Designing a minibinder for the molybdopterin synthase sulfur carrier subunit

A phenylalanine sits in a loop near the start of the molybdopterin synthase sulfur carrier subunit from Pezizomycotina, our target. Together with nearby strands, loops and the C-terminal tail, it forms the site that a 90-residue minibinder covers with two helices. All structures and binding outcomes here are computed, and none is measured in an experiment.

Target sequence: MSTSTTFQIHYFASASTYTGKQTERLPAPLPLPQLFDTLESMYPGIKEKVLTSCGVSLGDEYVDVEADIQVMIHPGDEVAVIPPVSSG

Starting binder: NSAERLVRTVIRTINMFTEQMLKKVTPKNISSIISSVKEFIIVFQQLASKYGNKGDYYLVDMAEDNIKYHKKKLKDLKKKKLLYFLMANQ

The predicted pose of the binder on its target:
């Protein structure tokens, strides 16, 4: 897929283990709130087993997938899925 | 370059999480915090391996510095967990 129609996602730790990948390109644009459901359709079980408390970065910024409902992932963007964060 | 940008963004994001968690360590949450710090060390080990394979030792050094930082925090957390256990069982 070309960079004009896709974004890059990077998987770390348990997310990398679950997907079997370090990185891949996914279709863009994608509304940020749809990211986890999109990953679930590709990797059944990932939401419950991995993503429930993962952090997500988009470009240079940490984003909240549940609260940042108007954020769009655009073609050429870089997304990272970062392992579980304790709610301290 | 995009590799450096990715590595810096991951470092910044994880360090923000670590600082947030370390502000409010309690007997109830310390095991969960330890688990998160262990996972963060794995992230930096993966980055060091990836860029070591590519010969980008500037990015390896950045990842290695963060491994050292988080291993120190992990050691301190494990000591604090032991103290919580001892205080709870006196």
């Amino acid at each position: 897929m070309s960079t004009s129609t896709t974004f890059q996602i990077h998987y770390f730790a348990s997310a990398s283990t679950y997907t079997g990948k370090q990185t891949e390109r996914l279709p863009a644009p994608l509304p940020l709130p749809q990211l986890f459901d999109t990953l679930e359709s590709m990797y059944p079980g990932i939401k419950e087993k991995v993503l429930t408390s993962c952090g997500v970065s988009l470009g240079d910024e940490y984003v909240d997938v549940e609260a940042d409902i108007q954020v769009m992932i655009h073609p050429g963007d870089e997304v990272a899925v970062i392992p579980p964060v304790s709610s301290g | 370059n995009s590799a450096e940008r990715l590595v810096r963004t991951v470092i910044r994001t994880i360090n923000m999480f670590t600082e947030q968690m370390l502000k409010k360590v309690t007997p109830k949450n310390i095991s969960s915090i330890i688990s998160s710090v262990k996972e963060f060390i794995i992230v930096f080990q993966q980055l060091a391996s990836k860029y070591g394979n590519k010969g980008d030792y500037y990015l390896v050094d950045m990842a290695e510095d963060n491994i050292k930082y988080h291993k120190k925090k992990l050691k301190d957390l494990k000591k604090k967990k032991l103290l919580y256990f001892l205080m709870a069982n006196q």

That phenylalanine is target F12, initially met by binder V10, V43 and L47. The binder's first helix also lies against target D60, Y62 and I82, while its second runs past A13 and P83. Each mutant is made from and compared with the baseline, the best design so far, and a replacement stays only if the mutant ranks higher.

Binder T9, in the first helix, rests against target D60. What does T9→W do?

Result: The mutant ranks far lower. The tryptophan cannot be placed reliably in the model, so its contacts are unknown. Its double ring may be too large for a space that holds threonine.

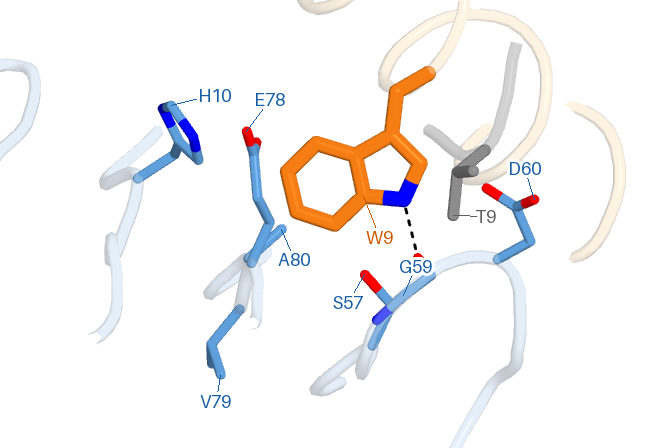
T9→W near target S57, G59 and D60, with the old side chain in gray, the new one in orange and target residues in blue. Throughout, dashed lines are the polar contacts of just the one model drawn; some don't hold up in repeat predictions, and the text doesn't count them.

In the second helix, binder F40 lies against target P83. How does F40→Y fare?

Result: It ranks higher, and Y40 joins the baseline. The ring still meets P83, and the side chain now hydrogen-bonds to the backbone of target P84. Binder Q46 also gains a hydrogen bond to target S16. The added hydroxyl probably anchors the tail without sacrificing the contact between ring and proline.

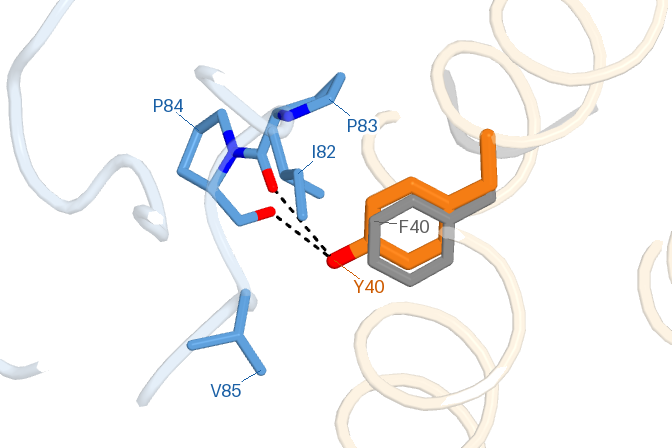
F40→Y beside target I82, P83, P84 and V85.

Binder V43, a turn further along, touches target F12 and P83. What happens when V43→T trades a methyl group for a hydroxyl?

Result: This mutant ranks far higher, so T43 is carried forward with Y40. Threonine stays against F12 and lets go of P83, with no new hydrogen bond to the target. A small, more polar side chain may suit this spot, though the contacts do not explain so large a gain.

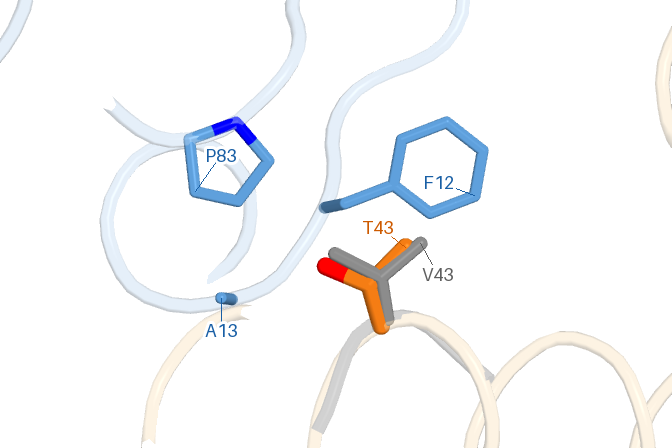
V43→T with target F12, A13 and P83.

Binder F17, in the first helix, nestles among target G55, Y62, I82 and V85. What does adding a hydroxyl through F17→Y do?

Result: The design ranks far lower. Tyrosine keeps only the V85 contact, and binder R5 comes away from target D60. This largely nonpolar patch may have no good place for the hydroxyl, forcing the ring to shift.

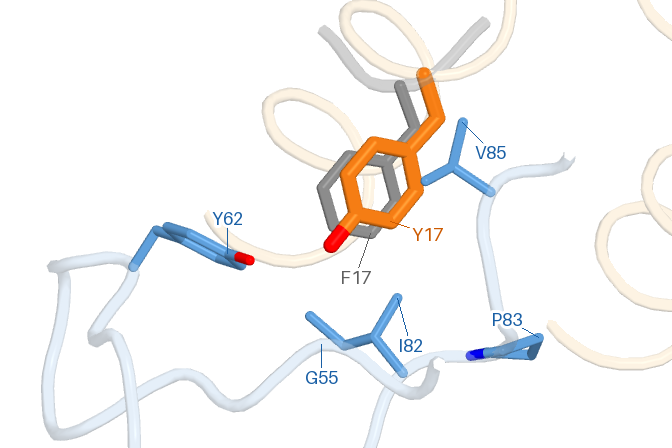
F17→Y among target G55, Y62, I82 and V85.

How does F17→L, which puts a branched hydrocarbon in place of the ring, fare against the same target G55, Y62, I82 and V85?

Result: It also ranks far lower. Leucine reaches only V85. Binder M21 loses its own contact there, and the hydrogen bonds from binder S32 to target S86 and binder Q46 to target S16 disappear. Being hydrophobic seems insufficient without phenylalanine's broad, flat shape.

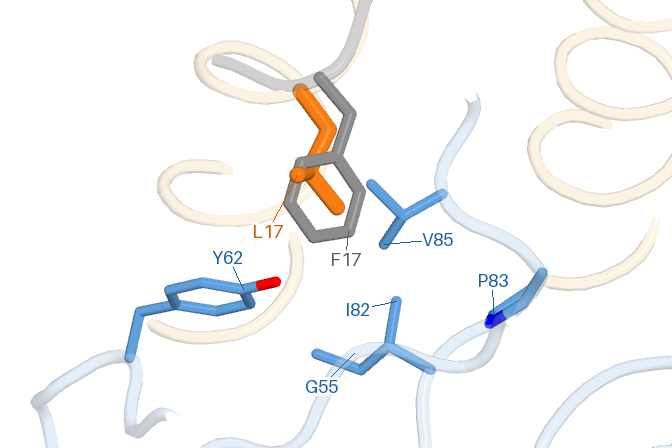
F17→L among target G55, Y62, I82 and V85.

Further along the first helix, binder M21 lies against V85 and S86 of the target's tail. What comes of M21→T?

Result: The mutant ranks lower. Threonine only grazes those residues, while binder S32 and Q46 lose their hydrogen bonds to target S86 and S16. The short side chain probably cannot follow the tail as methionine does.

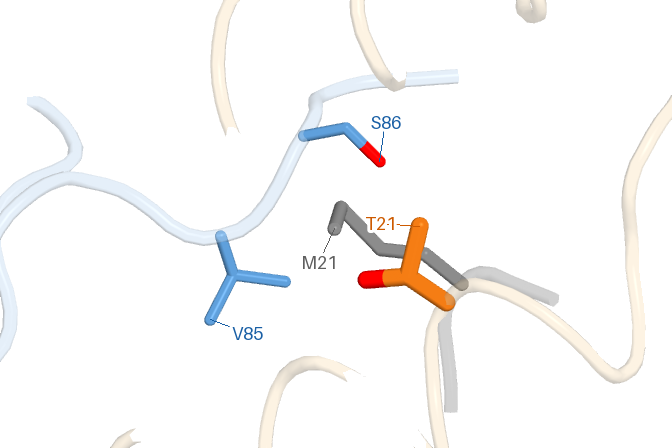
M21→T beside target V85 and S86.

Binder Q46, in the second helix, hydrogen-bonds to target S16 and the backbone of A13. Where does Q46→W land?

Result: It ranks far lower than the baseline. The model gives no dependable placement for the tryptophan. A plausible reading is that a bulky ring cannot stand in for a slender amide that both donates and accepts hydrogen bonds.

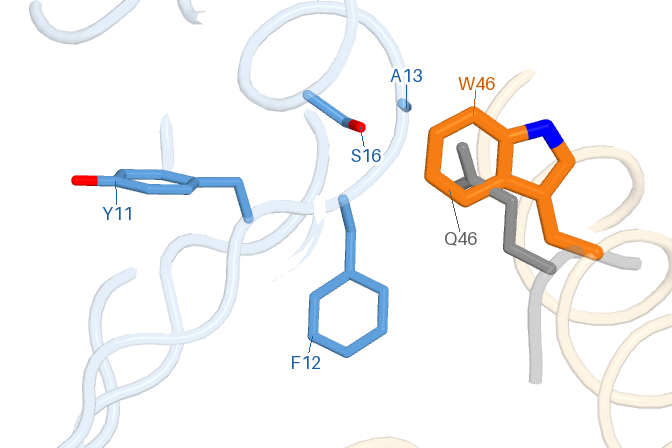
Q46→W near target F12, A13 and S16.

Binder I14, in the first helix, presses against target I82. Does moving the side chain's branch point with I14→L matter?

Result: Despite having the same atoms, the mutant ranks far lower. Leucine merely brushes target I82 and P83. Binder R12, T13 and M16 lose contacts with target D60, I82 and Y62, respectively, while binder L6 picks up target G59, E78 and V79. This suggests that a small change of shape shifts how the whole helix sits.

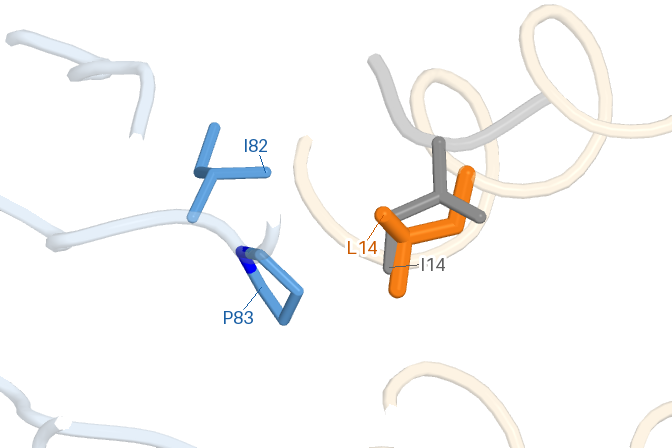
I14→L beside target I82 and P83.

Back at binder M21, which touches target V85 and S86, what does the nonpolar replacement M21→L do?

Result: This design ranks lower. Leucine makes only glancing contact with target V85, S86 and S87. Binder S32 exchanges its hydrogen bond to S86 for contact with S87, and binder S36 loses its bond to the target P84 backbone. Methionine's flexible, unbranched chain probably fits the tail better.

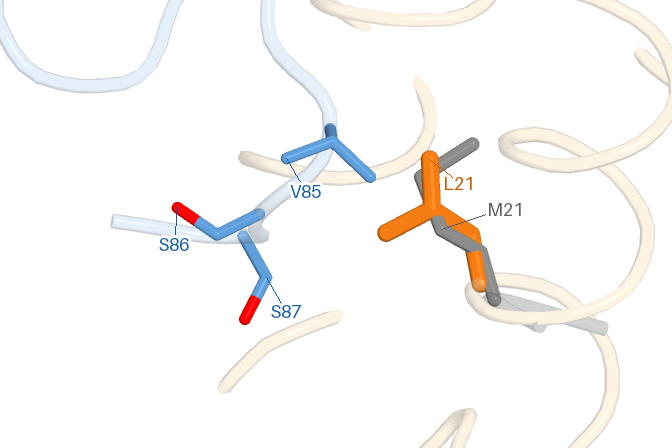
M21→L beside target V85, S86 and S87.

Binder K50, in the second helix, scarcely reaches target H10. What happens with K50→R, which keeps the positive charge?

Result: The mutant ranks higher, and R50 enters the baseline alongside Y40 and T43. Arginine hydrogen-bonds to target H10 and Q22. Its longer reach and broad guanidinium group likely let it bridge polar partners that lysine does not engage.

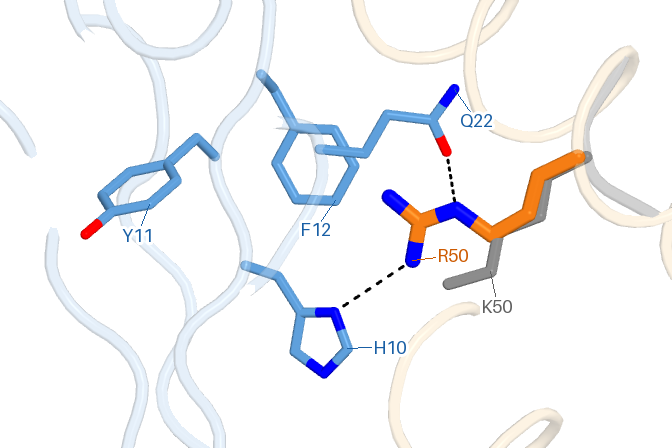
K50→R near target H10, F12 and Q22.

With binder R50 now bonded to target H10 and Q22, what does reversing the charge through R50→D do?

Result: It ranks far lower. Aspartate makes neither bond and only skims Q22, and binder Q46 loses its bond to target S16. The side chain is probably too short, although the effects of length and charge cannot be separated here.

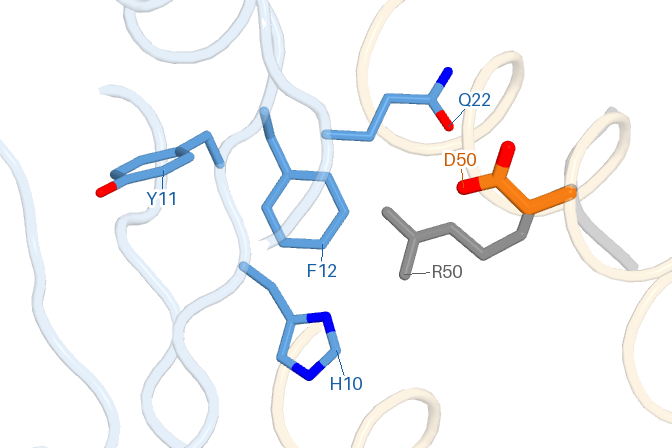
R50→D near target H10, F12 and Q22.

Binder F17 still sits against target G55, Y62, I82 and V85. How does a small, charged side chain do there, in F17→D?

Result: The design ranks lower. Aspartate finds no lasting contact with the target, and binder M16, M21 and S36 lose their links to target Y62, V85 and P84, respectively. Removing the ring probably leaves the nonpolar patch uncovered. The contacts do not explain why this costs less than tyrosine or leucine.

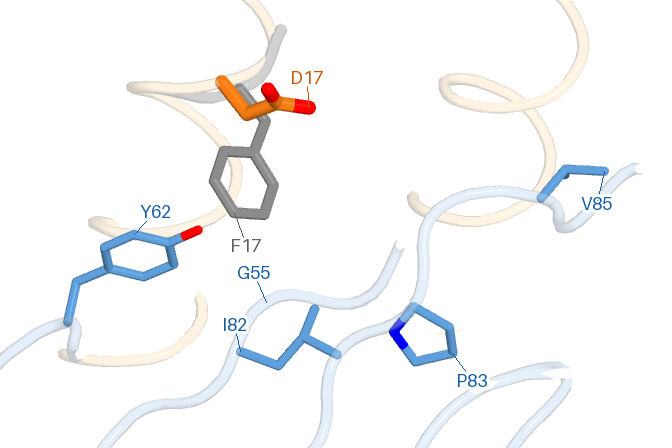
F17→D among target G55, Y62, I82 and V85.

Binder T43 rests on target F12. What is the effect of T43→I, which makes it larger and nonpolar?

Result: This mutant ranks far lower. Isoleucine touches target A13 as well as F12, but binder F17 loses target I82, binder Y40 loses P83, and binder S36 no longer bonds to the P84 backbone. The extra bulk may prop the binder away from that stretch of the target.

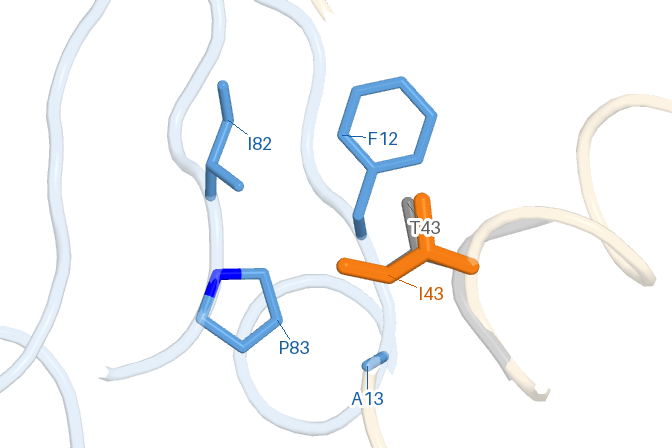
T43→I with target F12, A13, I82 and P83.

Binder R50 hydrogen-bonds to target H10 and Q22. How does R50→M, a long but uncharged alternative, compare?

Result: It ranks lower. Methionine does not stay in touch with the target, binder F17 slips off target I82, and binder Q46 loses its bond to target S16. The position appears to need a hydrogen-bonding tip as well as length.

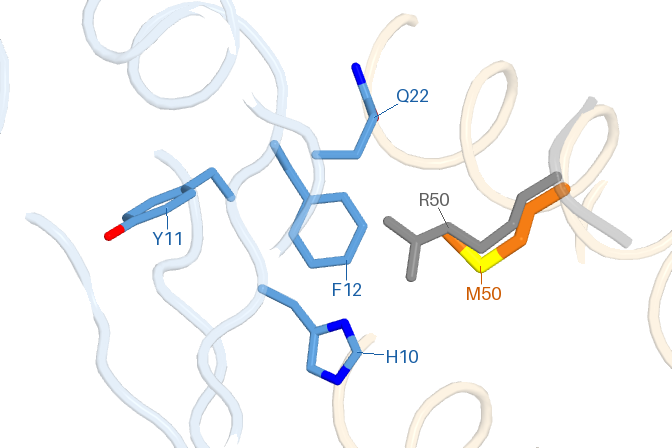
R50→M near target H10, F12 and Q22.

What happens when M21→Y puts an aromatic ring where the binder's methionine meets target V85 and S86?

Result: The mutant ranks lower. Tyrosine lies against S86 and hydrogen-bonds to the backbone of target P84, V85 and S86, and binder S36 and E39 come to rest on P84. However, S36 loses its hydrogen bond there, and binder F17 loses target G55 and I82. The new bonds apparently do not repay the disturbance to their neighbours.

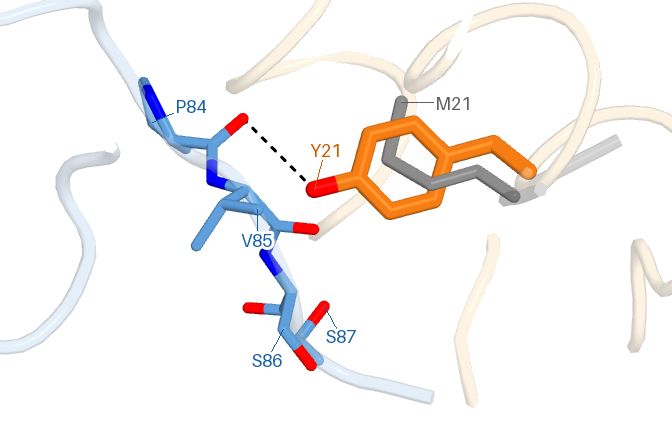
M21→Y beside target P84, V85, S86 and S87.

Binder Y40 touches target P83 and bonds to the P84 backbone. What does the reversal Y40→F do in the current baseline?

Result: The design ranks lower. Phenylalanine keeps P83 but gives up the hydrogen bond. Binder S36 gains a bond to the target S86 backbone and binder T43 reaches P83, yet these do not make up the difference. This supports the idea that tyrosine's hydroxyl is useful in itself.

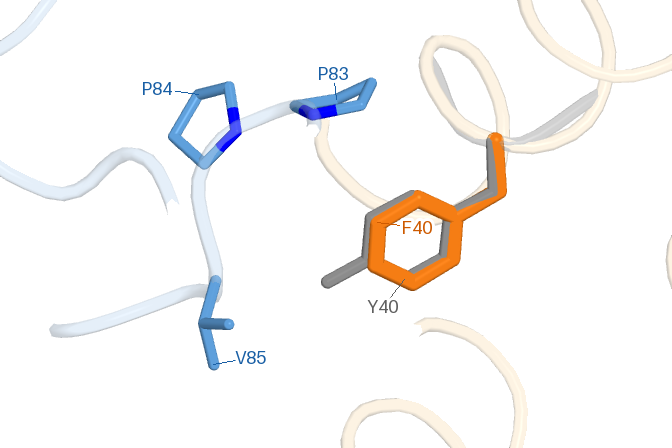
Y40→F beside target P83, P84 and V85.

Binder T43 sits against the ring of target F12. How does offering another ring, with T43→F, turn out?

Result: It ranks far lower. The new ring touches target F12 and P83, but binder V10, R12 and T13 lose contacts with target F12, D60 and I82, respectively. Binder S2 now bonds to target E78, and binder L6 meets target S57 and G59. The large side chain seems to displace the first helix.

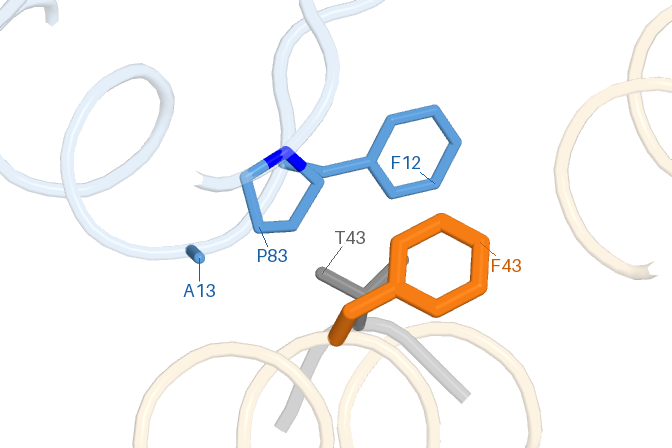
T43→F with target F12, A13 and P83.

In this baseline, binder Q46 leans on target F12 while bonding to S16 and the A13 backbone. What does Q46→I do?

Result: This mutant ranks far lower. Isoleucine retains the F12 contact, but its side chain cannot form hydrogen bonds. Binder R50 also loses its bond to target Q22, and binder F17 loses target I82. Taken with the tryptophan mutant, this points to glutamine's amide as the likely valuable feature.

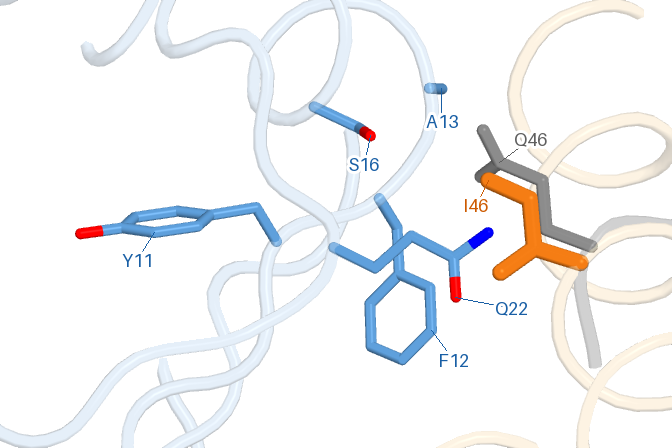
Q46→I near target F12, A13, S16 and Q22.

Binder T43 contacts target F12 with a side chain about the size of valine. What does restoring the original through T43→V do?

Result: It ranks lower, so threonine stays. Valine touches target F12 and P83, and binder T9 gains a bond to the target G59 backbone. Meanwhile, binder E39 loses its contact with target A13 and its hydrogen bonds to the side chain and backbone of S14. With size nearly unchanged, threonine's polarity probably matters, perhaps by helping the second helix settle against this region.

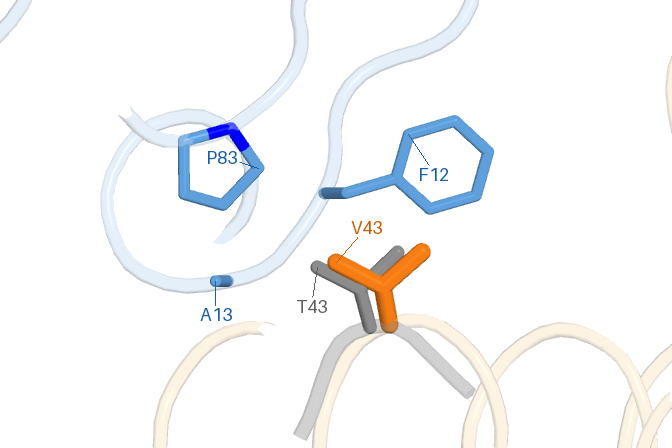
T43→V with target F12, A13 and P83.

The best design overall carries F40→Y, V43→T and K50→R. It ranks far higher than the starting binder, and its interface is predicted with confidence.

Final binder: NSAERLVRTVIRTINMFTEQMLKKVTPKNISSIISSVKEYIITFQQLASRYGNKGDYYLVDMAEDNIKYHKKKLKDLKKKKLLYFLMANQ

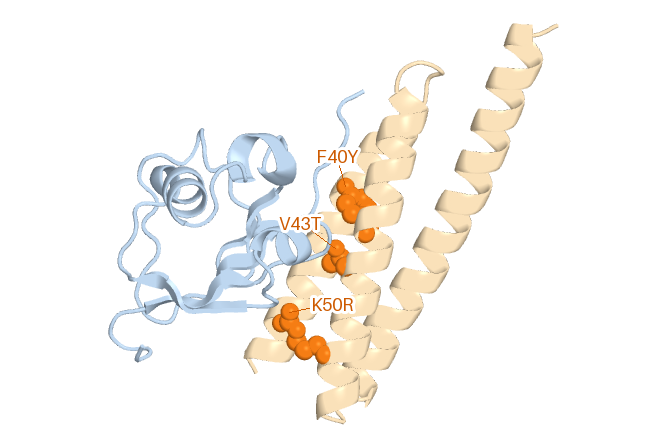
The whole final complex, with the target in pale blue, the binder in pale orange and the replaced side chains Y40, T43 and R50 as orange spheres.

On the binder's first helix, the predictions favor closely fitted nonpolar side chains. Isoleucine at 14 meets target I82, phenylalanine at 17 covers target G55, Y62, I82 and V85, and a flexible methionine at 21 follows target V85 and S86. Even leucine ranks lower at each of these positions. Near target D60, the small threonine at binder position 9 is strongly preferred to tryptophan.

On the second helix, the predictions favor polar groups of suitable reach. Tyrosine at 40 rests on target P83 and bonds to the P84 backbone, while a compact threonine at 43 sits against target F12. Glutamine at 46 bonds to target A13 and S16, and arginine at 50 extends to target H10 and Q22.

For predicted binding, the things to avoid are large rings at binder positions 9, 21, 43 and 46, purely nonpolar side chains at 40, 43, 46 and 50, polar groups at 17 and a short acid at 50. Extra contacts at one position do not guarantee a higher rank: the predictions favor replacements that leave both helices seated on the target.